# Designing an antibody against an archaeal SpoU-type methyltransferase

The target is an archaeal tRNA/rRNA methyltransferase SpoU type domain-containing protein.

Target sequence: MQRIGLLFDCLRAPYDIAQIYQVATALENCDLYLTGNSIDTKHKKIISKVKSWGIENIPEFREFETLESAVSELHNEGKYLIGTSPHTNNDFYDLDLTKHDSIIVFGTESSGLTKGKSLLLDDLIKIPMNPTCNFLTLPIVVPVVAYEFYRQIRESKK

Starting antibody Fv, numbered sequentially along each chain: VH: QVQLVQSGAEVKKPGSSVKVSCKASGGTFSREAFSWVRQAPGQGLEWMGGIVLIIGTANYAQKFQGRVTITADESTSTAYMELSSLRSEDTAVYYCARHWGRVSFGRIDVWGQGTTVTVSS VL: QSVLTQPPSVSEAPRQRVTISCSGSSSNISFIGLNWYQQLPGKAPKLLIYYMRRRSSGVSDRFSGSKSGTSASLAISGLQSEDEADYYCAALDSSLITLVFGGGTQLTVL

The predicted pose of the binder on its target:
């Protein structure tokens, strides 16, 4: 089964990390990546929360000091890096996420991916929203995108 | 598969303008990035500028800023480069090029055949 | 004048190995996506190497790329007469919005 790559740049919120573990566990075919100055993903409060949900085998993050170094290494592994951004007309429903060995890249909740960081990537997608909605939090956005990717993988196998 | 077909050779006088076209076939034009690269006789490759369609921006090399305009018409799958105030030094082969990635001017995976522009009086 | 520096020419005997360098400043050049192009006489360029080390589809394994700091190298082993061409490195500037070509290297197979 094709893997679902999820990369998080400068992820700092412990509860978001716990929820990402939950999504990755639910899908079973997720690879997790972390870049920038991020919080300890194995902090006891995070692990305790995840275990309270009945998850015993907690996924691992593959960590990089910077997004730039991660892009360099992942590109050499043949990965296709797709940023999440409101500044594109490329609706995530319309992109074939399975065409490449893809990793979806998420920025911070406060600023998303900056323009400079987006330029490091291969493609951009957006989640279409009512114009009066400014953003969705990471715990909401991640499963929305990850499960669409999963749906597309299942469809390509038929 | 994807092919880039450029308009034909042109002979121009100094001070005039030239507009070269580049028609893409066999791919999705609306989500790609394109560049223009020129090569004067006996010289190396020189990037002039490009356009990133999914963001809707054009960027230019400093040397050409103010003289070059790069545009695209998605309905005809055609990119354009217009160079104004032509000089004899602008005599070159002009290539259009498509980038593999969609957000920046990374690697070029398709080159046009080139368009010779000669500037002489 | 290019901010990516290549030797203007290199030469070597058939079946031998040659290396073409490409160097610049990390303050001016992003080396993350450095690519190599081959231009045969009278032809449009074609992609050989991307992301410093990856060969484009259909490119012989005689061609390889490497990186050291702000310098990249293209190596061609088992030189053949059809390898005579001009070779260009290219990379984005540090702002990631402009593309820079090296000055080019003319390879002669003696």

Every structure and binding outcome here comes from computation, not measurement.

## Light CDR-L2 and heavy CDR-H3

Light R54 rests against target N76 and hydrogen-bonds to its backbone. So if I introduce R54H, does predicted binding go down?

Prediction: Yes, it drops sharply, and the starting design remains the baseline. The model cannot place the variant reliably. Histidine is probably too short to reach that backbone as arginine does.

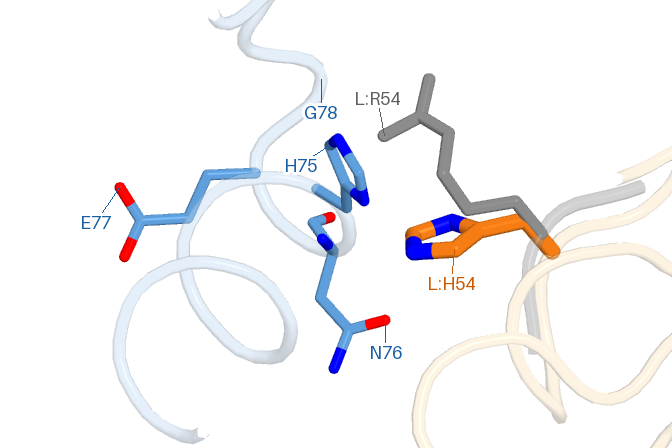
Light R54H near target H75, N76, E77 and G78, with the old side chain gray, the new one orange and target residues blue. These views use one predicted model apiece and draw its polar contacts as dashes; the text goes by what most predictions agree on, which may be fewer bonds.

Heavy R102 lies against target D123 and forms a backbone hydrogen bond with D122, but sits near the like-charged K99. R102G: keep or toss, binding-wise?

Prediction: Toss; binding is far worse, and no dependable pose emerges. Glycine removes the side chain beside D123 and may loosen the loop, apparently outweighing any relief from repulsion.

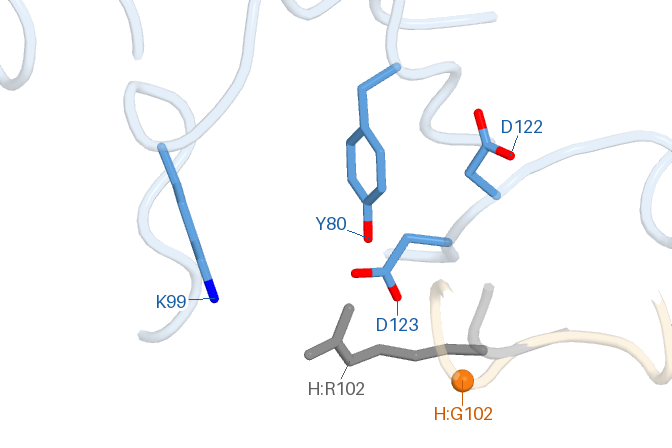
Heavy R102G, overlaid on the baseline pose, with target Y80, K99, D122 and D123.

Heavy V103 touches target L119 and L121 through L124. Does V103A make the binder stick better in the model?

Prediction: Yes, it improves binding and becomes the baseline. Alanine gives up L119 and L121, keeps the other contacts and adds a backbone hydrogen bond with D122. Elsewhere, heavy R31 and L53 bond to target N89, and light I97 meets L119. The smaller side chain likely lets the two backbones draw closer.

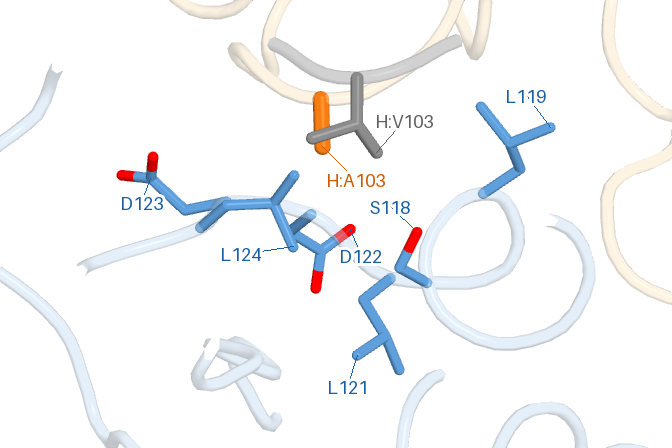
Heavy V103A beside target L119, D122, D123 and L124.

## Light CDR-L1

Light G33 makes no lasting contact with the target. Should I prioritize G33N when choosing which binders to make?

Prediction: Yes; binding rises, and G33N joins the baseline. Asparagine hydrogen-bonds to target H75. Its short polar side chain seems to reach a partner that glycine leaves unused.

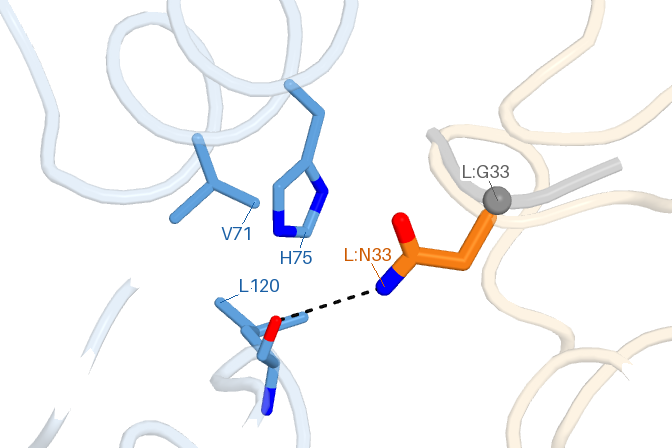
Light G33N facing target V71, H75 and L120.

## Loops across both chains

Heavy R31 now hydrogen-bonds to target N89. Heavy I54 bonds through backbone to T88 and N89 and touches N90 and L124, while light R53 only grazes N76. Gain, loss or no change from heavy R31K and I54M with light R53H?

Prediction: Gain, and all three enter the baseline. K31 bonds to N90, M54 keeps its predecessor's contacts except T88, and H53 settles against N76. Nearby, heavy V52 meets target L119, and heavy I55 trades L124 for H87 and T88. Heavy L53 loses its N89 bond, and heavy A103 its packing against D122. The fit may be better overall, but no single mutation can take the credit.

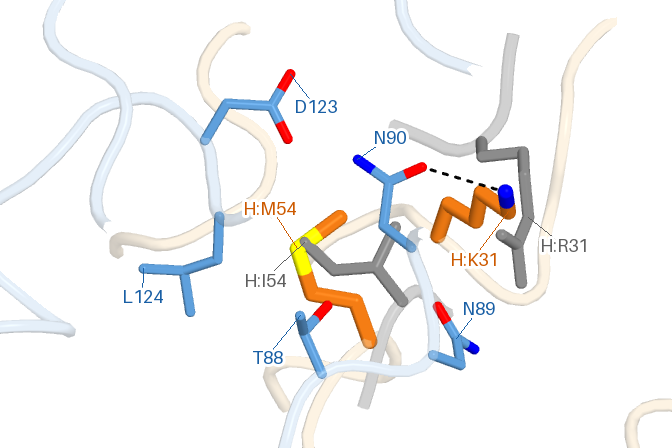
Heavy I54M and R31K near target T88, N89, N90 and L124.

Heavy I55 lies against target H87, T88 and L119, heavy A103 against D123 and L124, and light I32 against S72. Are heavy I55R and A103L with light I32T harmful or helpful to the modelled complex?

Prediction: Very harmful, so the baseline stays. The antibody finds no convincing placement. Leucine may crowd a spot where alanine outdoes valine, though the new charge at 55 or the smaller residue at 32 could also be responsible.

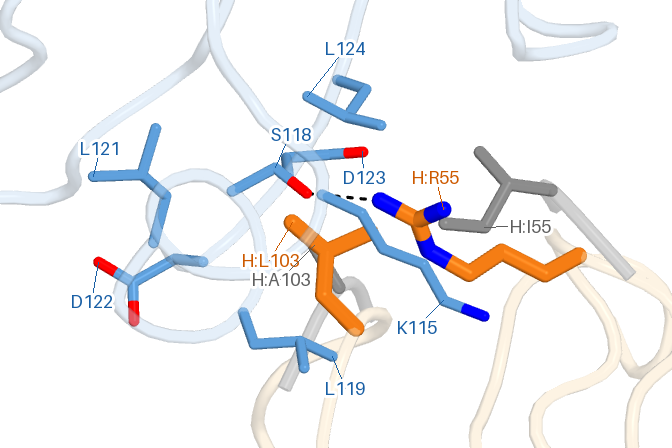
Heavy A103L and I55R near target K115, L119, D122 and L124.

Heavy G101 brushes target D122, heavy S104 hydrogen-bonds to the L121 backbone, and light R54 to the N76 backbone. If I introduce heavy G101I and S104D with light R54I, does predicted binding go down?

Prediction: Yes, steeply, and the mutations are dropped. No trustworthy pose results. Isoleucine cannot make the side-chain bond of R54, and aspartate brings negative charge near target D122, but this step cannot separate the causes.

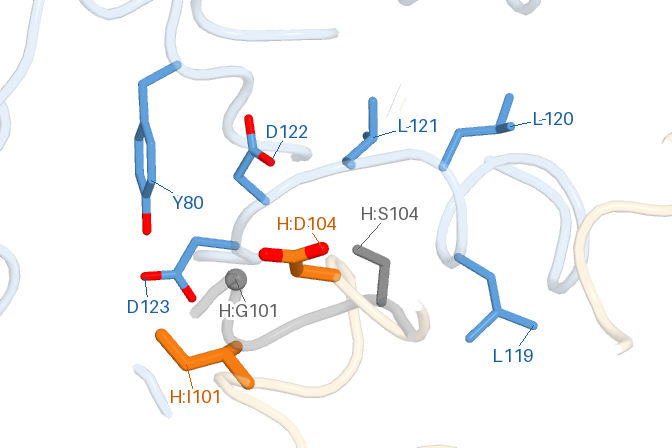
Heavy S104D and G101I beside target L119, L121, D122 and D123.

## Around target D122 and L119

Heavy R102 now forms a salt bridge with target D123, alongside its backbone bond with D122. R102H: keep or toss, binding-wise?

Prediction: Toss; binding worsens. Histidine keeps the backbone bond and still touches D123, but a hydrogen bond replaces the salt bridge. Heavy I55 also loses target H87, and light Y51 its bond to D122. A mostly neutral ring is probably a weaker partner for aspartate.

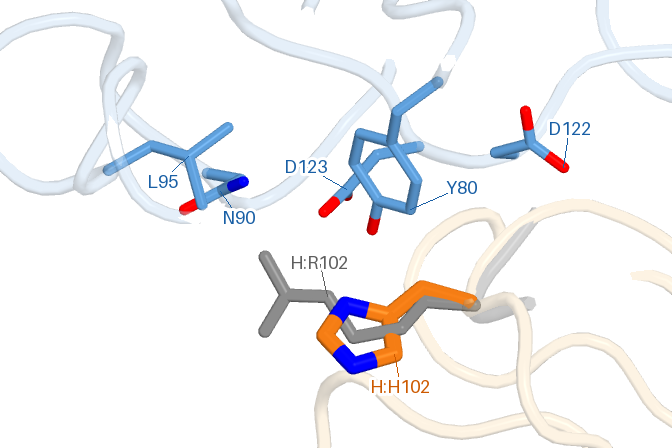
Heavy R102H near target Y80, D122 and D123.

Heavy S104 bonds to the target L121 backbone, light S94 skims E68 and L120, and light I97 sits against G116 and L119. Does heavy S104T with light S94A and I97W improve predicted binding?

Prediction: No, it makes binding much worse, and the baseline stands. T104 moves its hydrogen bond to the L119 backbone, W97 adds one to the G116 backbone, and A94 remains peripheral. Heavy I55 loses L119. Added bulk may disturb the fit around that leucine, though the contacts do not clearly explain so large a loss.

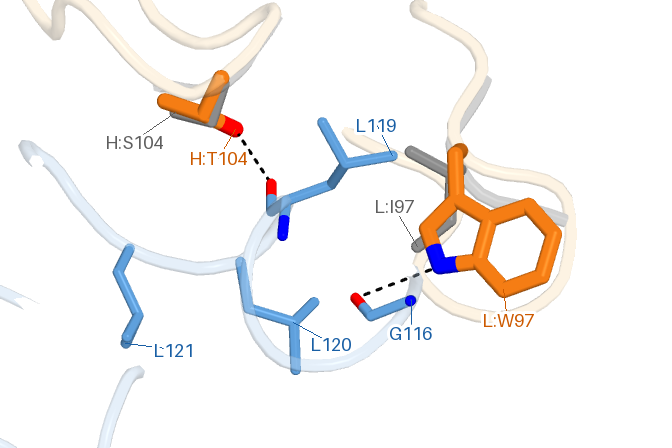
Light I97W and heavy S104T around target G116, L119, L120 and L121.

Light Y51 leans on target H75 and hydrogen-bonds to D122. Should I prioritize Y51F?

Prediction: No, deprioritize it; binding falls. Phenylalanine keeps the H75 contact but has no hydroxyl for D122, so that bond likely matters.

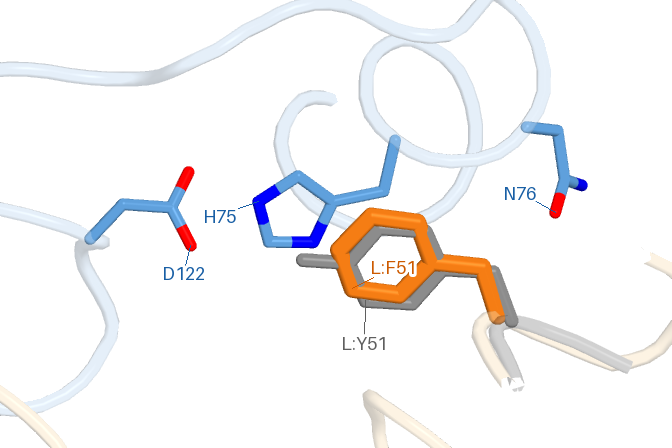
Light Y51F with target H75, N76 and D122.

## Heavy CDR-H1 and CDR-H2

Heavy K31 hydrogen-bonds to target N90. Gain, loss or no change from K31T?

Prediction: A large loss, so lysine stays. Threonine holds no stable contact, although heavy I55 regains target L124. Arginine and lysine both reach this target loop, suggesting that length, and perhaps charge, matters.

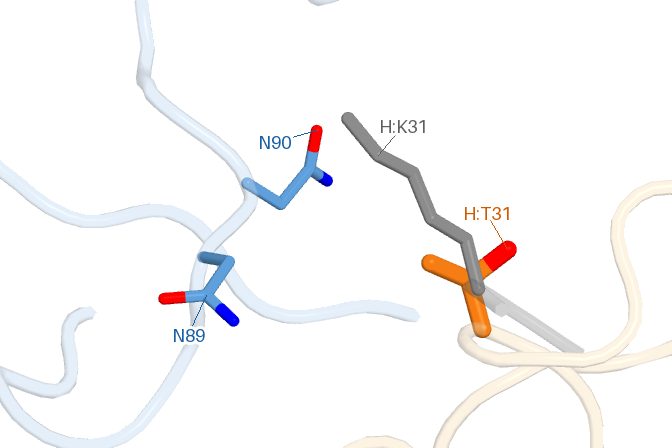
Heavy K31T opposite target N89 and N90.

Heavy T57 only just reaches target K115 and L119. Is T57A harmful or helpful to the modelled complex?

Prediction: Neither; it is roughly neutral and is not carried forward. Alanine still grazes K115, while heavy I55 exchanges L119 for L124. This edge position seems to contribute little.

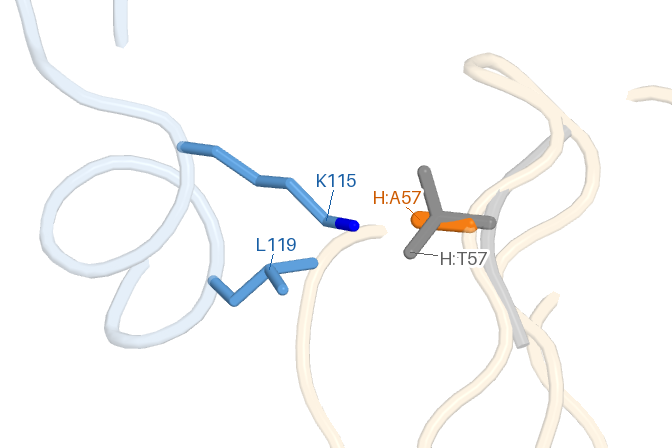
Heavy T57A near target K115 and L119.

## Light CDR-L1 and the third loop of each chain

Light I32 touches target S72, light N33 bonds to H75, and light I97 contacts G116 and L119. If I introduce light I32Y, N33L and I97L, does predicted binding go down?

Prediction: Yes, it drops heavily, leaving the baseline unchanged. Y32 adds E68, L33 trades the H75 bond for contact with L120, and L97 shifts from G116 to K115. Heavy W100 and S104 gain packing, but heavy V52 and I55 lose target L119, and I55 also loses H87. Given the benefit of G33N, the missing H75 bond plausibly contributes.

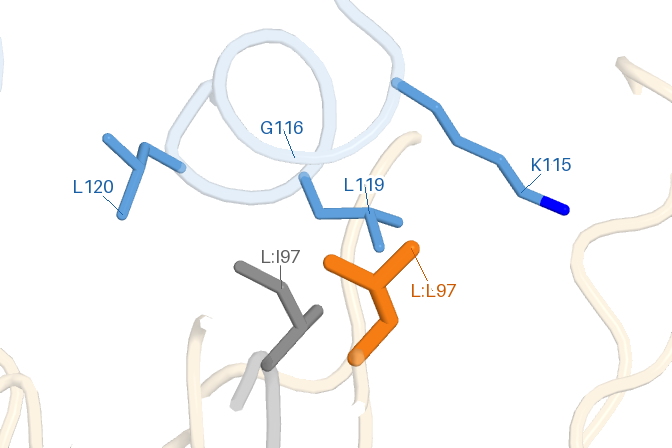
Light I97L beside target K115, G116, L119 and L120.

Heavy R102 and A103 both bond to the target D122 backbone, R102 pairs with D123, and light S94 lightly brushes E68 and L120. Heavy R102K and A103W with light S94Y: keep or toss?

Prediction: Toss; binding is far worse, and the complex cannot be modelled with confidence. Tryptophan may not fit where alanine allows close backbone contact, but the other mutations could share the blame.

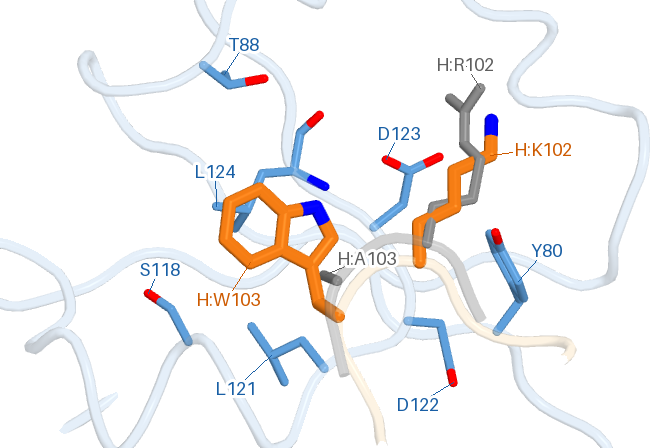
Heavy A103W and R102K near target Y80, D122, D123 and L124.

## What the target favors

The best design carries heavy R31K, I54M and V103A with light G33N and R53H. It is predicted to bind far better than the start, with a confidently modelled interface.

Final sequence: VH: QVQLVQSGAEVKKPGSSVKVSCKASGGTFSKEAFSWVRQAPGQGLEWMGGIVLMIGTANYAQKFQGRVTITADESTSTAYMELSSLRSEDTAVYYCARHWGRASFGRIDVWGQGTTVTVSS VL: QSVLTQPPSVSEAPRQRVTISCSGSSSNISFINLNWYQQLPGKAPKLLIYYMHRRSSGVSDRFSGSKSGTSASLAISGLQSEDEADYYCAALDSSLITLVFGGGTQLTVL

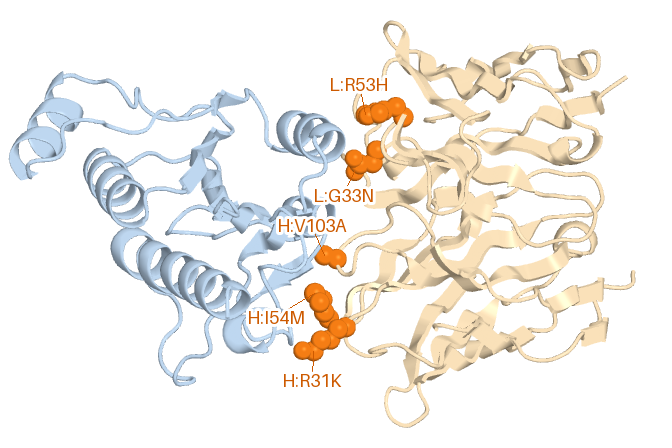
The final complex, with the target pale blue, the binder pale orange and side chains that differ from the start as orange spheres.

The predictions favor a heavy CDR-H3 lying close along target L121 through L124, with arginine at 102 for D123 and a small residue at 103 for backbone pairing with D122. They favor a long, basic side chain at heavy 31 for N90. On the light chain, they favor asparagine at 33 for H75, tyrosine at 51 for D122, and arginine at 54 for the N76 backbone.

The best model also has heavy S104 bonding to the L121 backbone, heavy W100 against Y80, heavy M54 against L124, and heavy V52 and I55 with light I97 around L119, though no step tests these alone. The predictions argue against shortening heavy 31, heavy 102 or light 54, removing the light Y51 hydroxyl, or adding bulk at heavy 103.